# Reading a nanobody interface on a DUF2188 protein

The starting design is a nanobody that sits across the strands and neighboring loops of a DUF2188 domain-containing protein from Actinomycetes. None of these binders has been made or assayed, so all structures and binding effects are predictions.

Target sequence: MTVTRTRFTERRAPCGKLRGGEHYETRDDQGLTSDQMLFDCGCKVSREEYHDGSVEHIAVRHDGRLVSHETIGEHGA

Starting nanobody: QVQLQESGGGLVQAGGSLRLSCTTSGFTSDYYVMSWFRQAPGEEREFVGAISSYGDDTDYADSVKGRFTISRDNAKNTFYLQMNSLKTEDTAVYYCAKRDFTIDDGRLRSSIYWGQGTQVTVSS

In silico complex, binder last:
């Protein structure tokens, strides 16, 4: 299992502001990936693969308000 | 459990300075971001600034950039918000927050922890 951590300096967060943050990429022992962009203001954008073939995309504001949440079934990629 | 305690709030005159502290305790991970937020009555909680656990990189809201500085003291598990050139509009309850990351079954999971807040009042 590996964790790749990359800092970014300016990207548009779910709150609409340009923010720095960190991108974490992890891969489990089955080869499934998790990508999370964690903005310094607390906003999050994530993409997670699951063993059932589904892929989940989430964007959340720093106040907890959900901006988008999509789950793509076995055909998602 | 991760616990956060702010201190250092109080009454200060405009143009003055104040330093807030946020002491952390409980379980910690190698991956986290410490942030400061503030909230005035009737307003949404507003991002003030952050410092990452890696590389000491900082980020600030435009309204405080150049006036506020975040730093940390790892030996004391304490994070600081140095507030200079204070204005009446900086009056708020200030919160520290920690976003922790853990690896669970090969996946990165995050949690956010909040302190109880400390009042900062800037008088003209």

Numbering is sequential along each chain, with no antibody scheme, and residues belong to the binder unless marked as the target's. Tyr31 in CDR1 and Phe101 and Leu108 in CDR3 gather around target Tyr24. In CDR2, Asp57 forms a salt bridge with target Arg7, while Asp59 lies near the like charge of target Asp40. Each variant is compared with the baseline, the best design up to that point.

## 1. What do Tyr32Trp in CDR1 and Ser110Leu in CDR3 do?

Predicted affinity is higher, and both replacements enter the baseline. Ser110 only grazes target Gln36, whereas leucine rests against target Leu38 and Lys44. Tyr31 also gains a hydrogen bond to target Asp40. Position 32 has no steady contact either way, so leucine's nonpolar packing is the likelier cause, though it is not isolated.

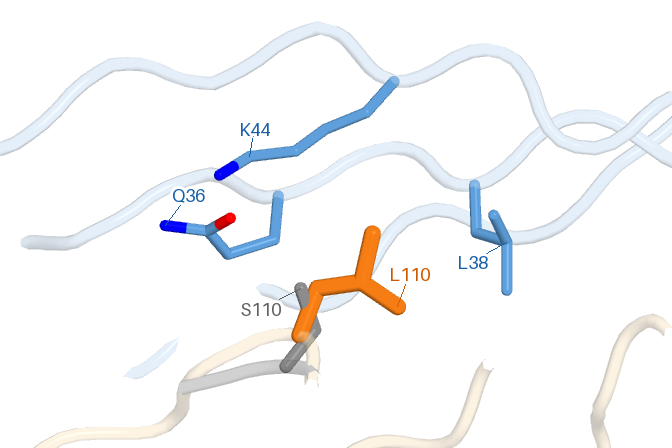
Ser110Leu near target Gln36, Leu38 and Lys44, with the old side chain gray, the new one orange and target residues blue. Throughout, dashed lines are the polar contacts of just the one model drawn; the description keeps to bonds found in a majority of the models.

## 2. How do Val33Tyr, Ser52His and Phe101Trp, one in each CDR, fare?

They bring a large predicted loss. In the baseline, Val33 nestles against target Leu38, Asp40 and Gly42, Ser52 hydrogen-bonds to target Asp40, and Phe101 covers target Tyr24, Gln36 and Leu38. Larger rings may crowd these sites, but the variant cannot be placed reliably.

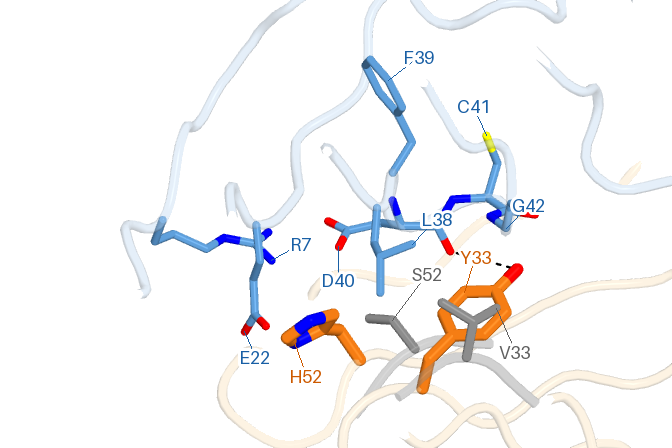
Val33Tyr and Ser52His near target Glu22, Leu38 and Asp40.

## 3. What follows from Tyr31Met, Asp59Gln and Leu110Asp?

Predicted affinity is lower, and the pose shifts. Met31 gives up tyrosine's hydrogen bonds to target Leu38 and Asp40 and merely brushes target Arg5. Neutral Gln59 trades salt bridges with target Lys17 and Arg19 for a hydrogen bond to the backbone of target Gly20. Asp110 pairs with target Lys44, apparently too little compensation.

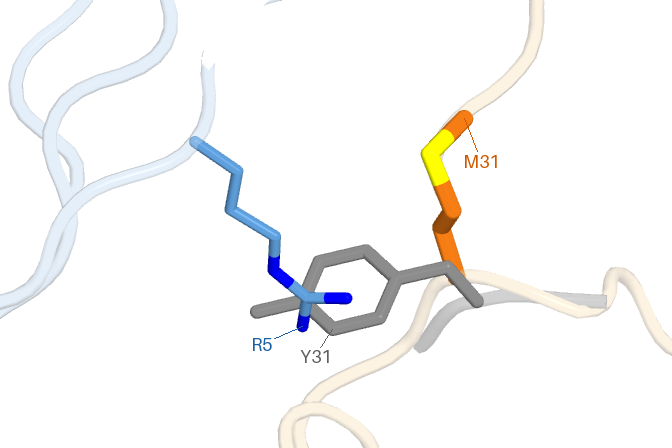
Tyr31Met near target Arg5, with the old binder laid onto the new pose.

## 4. Where do Phe101Tyr and Leu110Ser take CDR3?

The result is a predicted loss. Tyr101 keeps target Tyr24 and Leu38 but lets go of target Gln36, and the short Ser110 loses leucine's hold on target Leu38 and Lys44. Reduced packing at either position could be responsible.

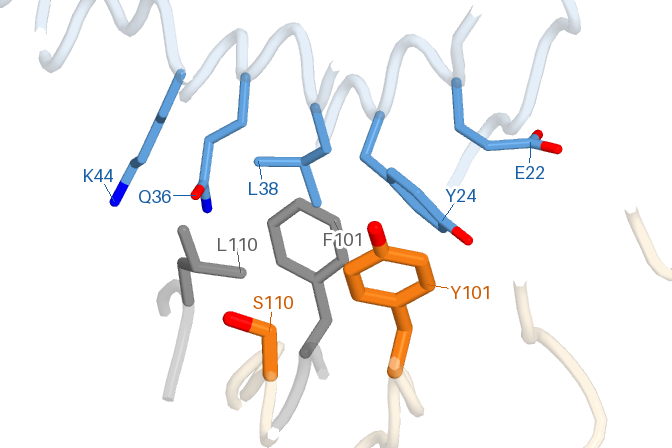
Phe101Tyr and Leu110Ser near target Tyr24, Gln36, Leu38 and Lys44.

## 5. How does CDR2 respond to Ala50Asn and Asp56Gly?

Predicted affinity is much lower, with no dependable pose. Ala50 lightly touches target Cys41 and Asp56 has no steady partner, so the contacts explain little. Asparagine may not fit, or glycine may loosen the loop.

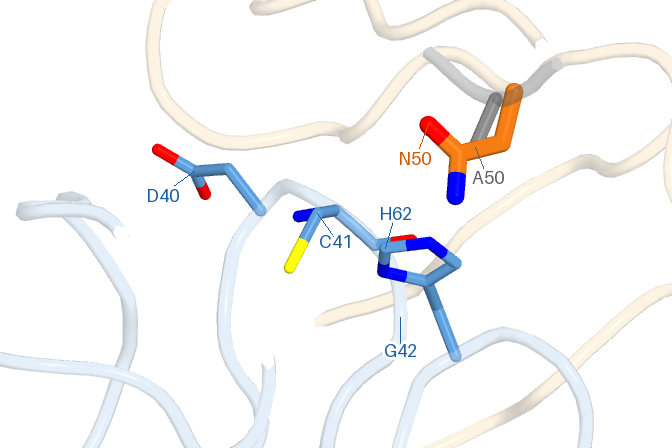
Ala50Asn, laid onto the baseline pose, near target Asp40, Cys41 and His62.

## 6. What does Ser52Asn in CDR2 do alone?

It gives a large predicted gain and is carried forward. Both side chains touch and hydrogen-bond to target Asp40, but Asp57 now also meets that residue, and Ile103 reaches target Met1. The longer amide may offer the carboxylate a better bonding geometry, although the contacts do not explain the size of the effect.

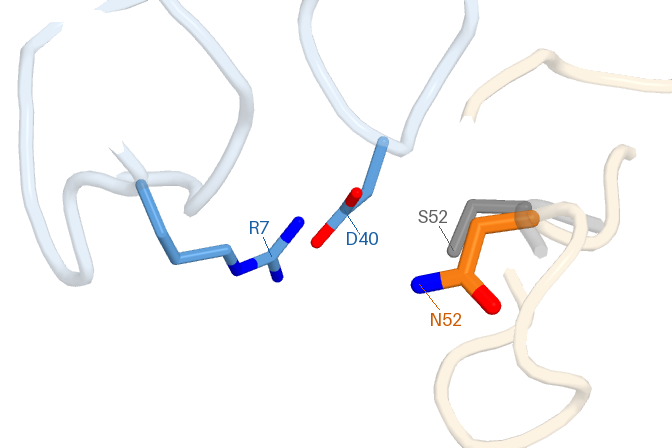
Ser52Asn near target Arg7 and Asp40.

## 7. What happens with Tyr31Phe, Asn52Ser and Phe101Tyr?

Predicted affinity falls steeply as the pose shifts. Lacking a hydroxyl, Phe31 leaves target Asp40 for target Arg5 and Tyr24. Ser52 bonds to target Glu22 instead of Asp40, and Tyr101 retains only target Leu38. Undoing Asn52 probably contributes, given variant 6.

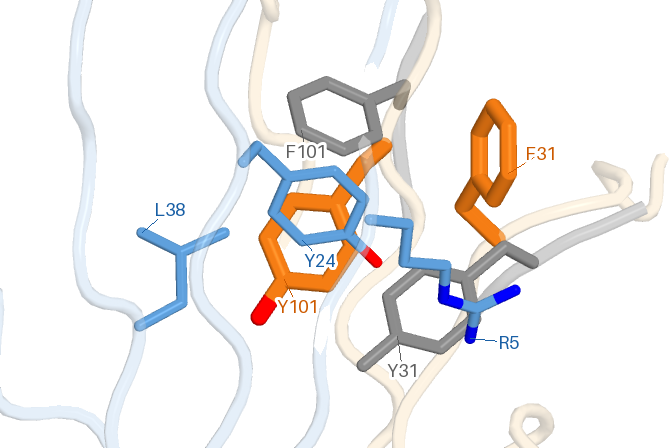
Tyr31Phe and Phe101Tyr near target Arg5, Tyr24 and Leu38, with the old binder laid onto the new pose.

## 8. What comes of Val33Met in CDR1 with Leu108Asn in CDR3?

A large predicted loss follows, and the binder's placement becomes uncertain. Methionine may be too long for valine's niche beside target Leu38 and Gly42. Polar asparagine may also substitute poorly for a leucine lying on target Tyr24 and Thr26.

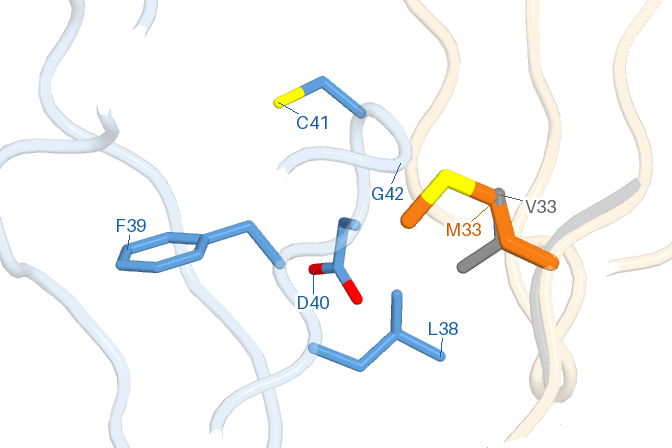
Val33Met, laid onto the baseline pose, near target Leu38, Asp40 and Gly42.

## 9. How do Tyr54Arg in CDR2 and Asp104Ser in CDR3 play out?

Predicted affinity is far lower. Tyr54 leans on and hydrogen-bonds to target Glu22, yet arginine finds no steady partner despite its complementary charge. Tyr31 also loses its bonds to the target backbone. Position 104 has no lasting contact in either form, which points tentatively to the missing tyrosine.

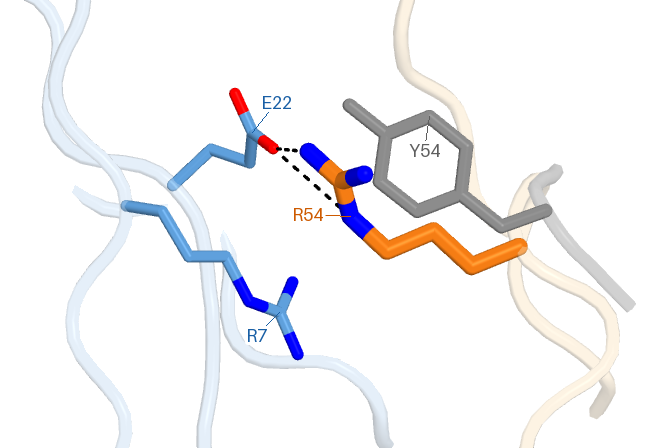
Tyr54Arg near target Arg7 and Glu22.

## 10. What if Tyr54Arg comes with Phe101Tyr and Ile103Phe in CDR3?

This too is a large predicted loss, and no trustworthy pose emerges. The variant removes the tyrosine that bonds to target Glu22, adds a hydroxyl to a packed ring and enlarges the residue touching target Met1. Their effects cannot be separated.

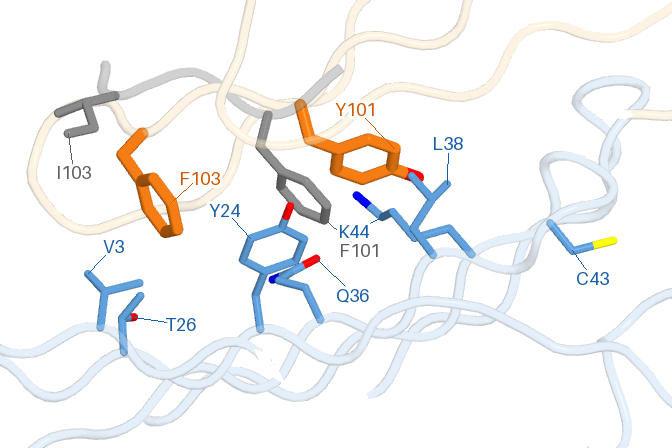
Phe101Tyr and Ile103Phe near target Val3, Tyr24, Gln36 and Leu38.

## 11. What is the effect of Trp32Tyr, Val33Ile and Ile103Val?

Together they yield a predicted gain and become the baseline. Ile33 keeps valine's contacts with target Leu38, Asp40 and Gly42, perhaps filling that space better with its extra carbon. Val103 still meets target Met1, Tyr32 drops a glancing contact with target Leu38, and the Leu108 backbone gains a hydrogen bond to target Gln36. No single replacement can take the credit.

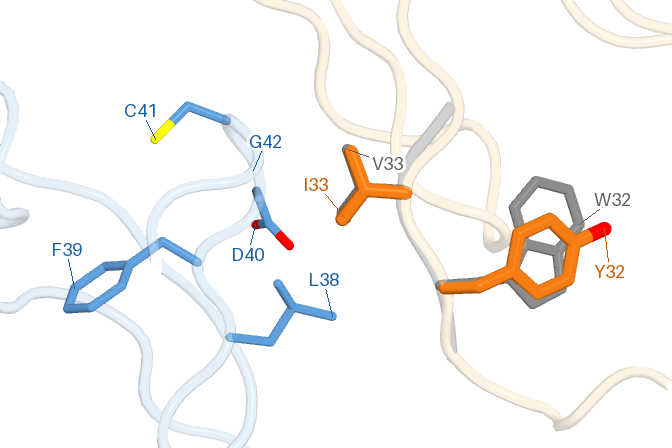
Val33Ile and Trp32Tyr near target Leu38, Asp40 and Gly42.

## 12. What does Arg99Leu in CDR3 do alone?

Predicted affinity drops sharply. Arginine donates hydrogen bonds to the backbone of target Gly42 and His62, which a leucine side chain cannot do. Leu99 instead lies on target Tyr24 in a different pose, suggesting that those bonds help orient the nanobody.

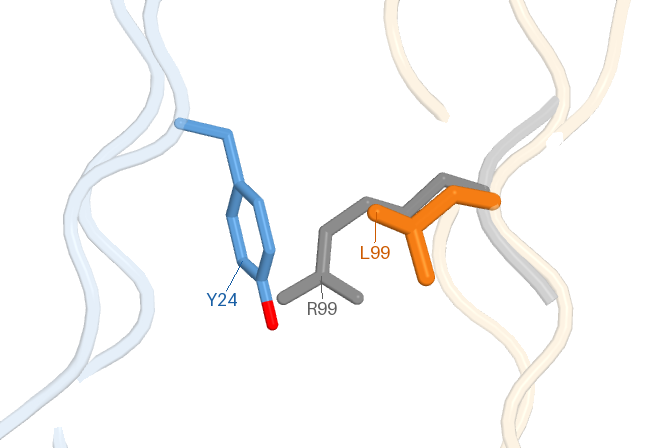
Arg99Leu near target Tyr24, with the old binder laid onto the new pose.

## 13. How does Asn52Ser combine with Val103Phe?

The pair produces a large predicted loss and a shifted pose. Phe103 spreads over target Val3, Tyr24 and Thr26 in place of Met1, but Ser52 loses the bond to target Asp40. The new packing seemingly cannot make up for the missing asparagine.

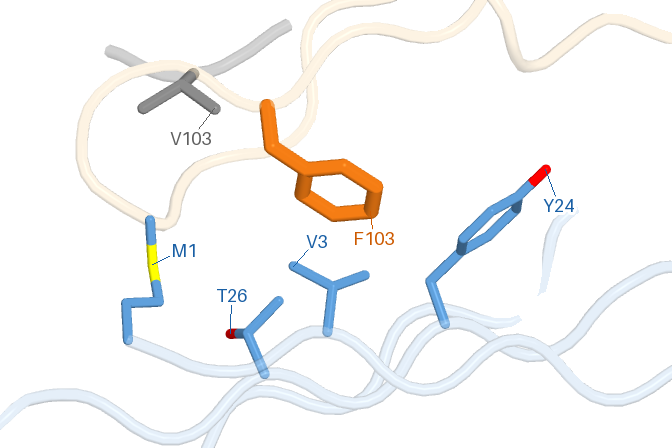
Val103Phe near target Met1, Val3, Tyr24 and Thr26.

## 14. Where do Asn52Gln and Asp59Tyr leave CDR2?

Predicted affinity is much lower, without a reliable pose to inspect. Glutamine may overshoot asparagine's bond to target Asp40, and uncharged tyrosine cannot reproduce the salt bridges to target Lys17 and Arg19.

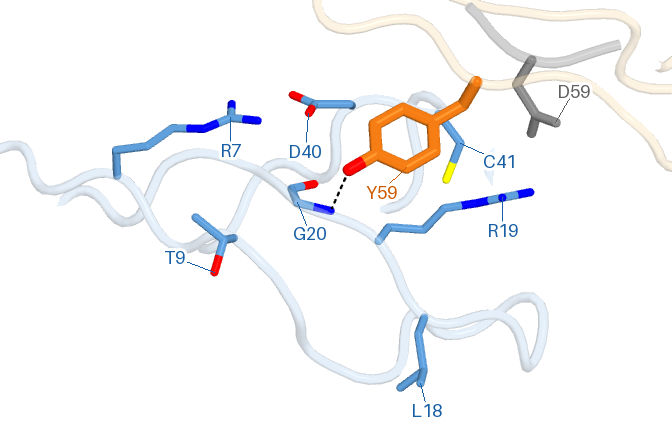
Asp59Tyr near target Arg19, Asp40 and Cys41.

## 15. What results from Ile33Val and Leu110Ser?

The predicted loss is large. Val33 keeps the same partners, while Ser110 touches target Lys44 but no longer Leu38. Tyr31 loses its bonds to the target backbone, and Arg99 its bond to target His62. Shrinking both side chains may loosen the wider interface.

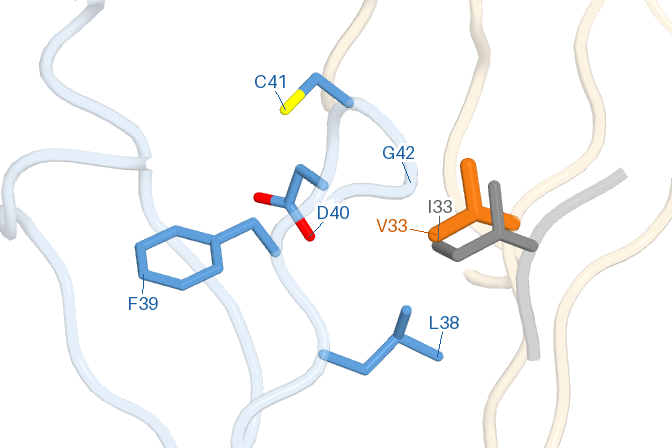
Ile33Val near target Leu38, Asp40 and Gly42.

## 16. How do Leu110Tyr and Ser111His in CDR3 fare?

Predicted affinity rises, and both replacements are kept. Tyr110 lies against target Lys44 without leucine's contact to target Leu38, and position 111 has no steady partner before or after. An aromatic ring may suit lysine's long, charged side chain. Contacts elsewhere are both gained and lost, however, so the cause is uncertain.

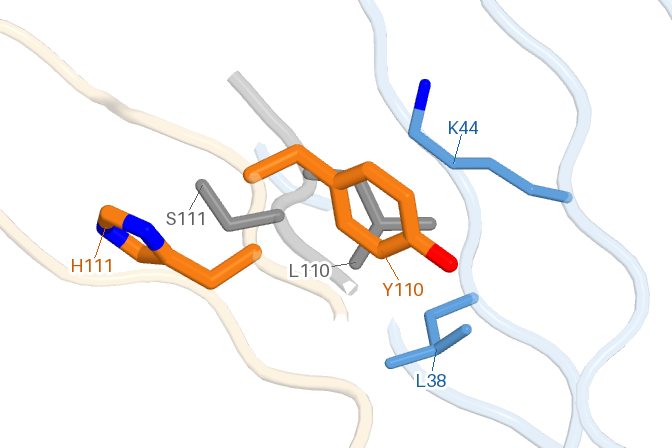
Leu110Tyr and Ser111His near target Leu38 and Lys44.

## The resulting design and what the target favors

Variant 16 is the best overall, with much higher predicted affinity than the start. It carries Val33Ile, Ser52Asn, Ile103Val, Ser110Tyr and Ser111His.

Final nanobody: QVQLQESGGGLVQAGGSLRLSCTTSGFTSDYYIMSWFRQAPGEEREFVGAINSYGDDTDYADSVKGRFTISRDNAKNTFYLQMNSLKTEDTAVYYCAKRDFTVDDGRLRYHIYWGQGTQVTVSS

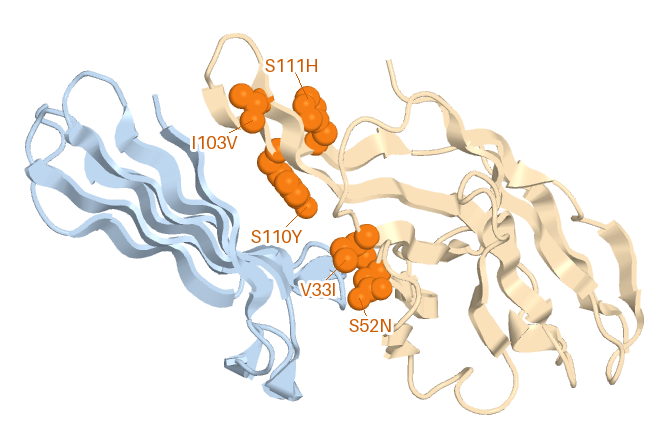
The whole final complex, with the target pale blue, the binder pale orange and side chains that differ from the start as orange spheres.

The predictions favor well-placed hydrogen-bond donors around the target's Asp40 loop. The firmest evidence, from single replacements, supports Asn52 at target Asp40 and Arg99 at the backbone of target Gly42 and His62. Combined replacements also support Tyr31 at target Asp40, Tyr54 at target Glu22 and an acidic residue at 59 facing target Lys17 and Arg19.

Along the strands, the predictions favor fitted packing: a branched nonpolar residue at 33 beside target Leu38, Phe101 and Leu108 over target Tyr24, and tyrosine or leucine at 110 against target Lys44. They disfavor serine at 52 and leucine at 99. Less certainly, they disfavor methionine or tyrosine at 33, larger rings at 101, arginine at 54 and small polar residues at 110.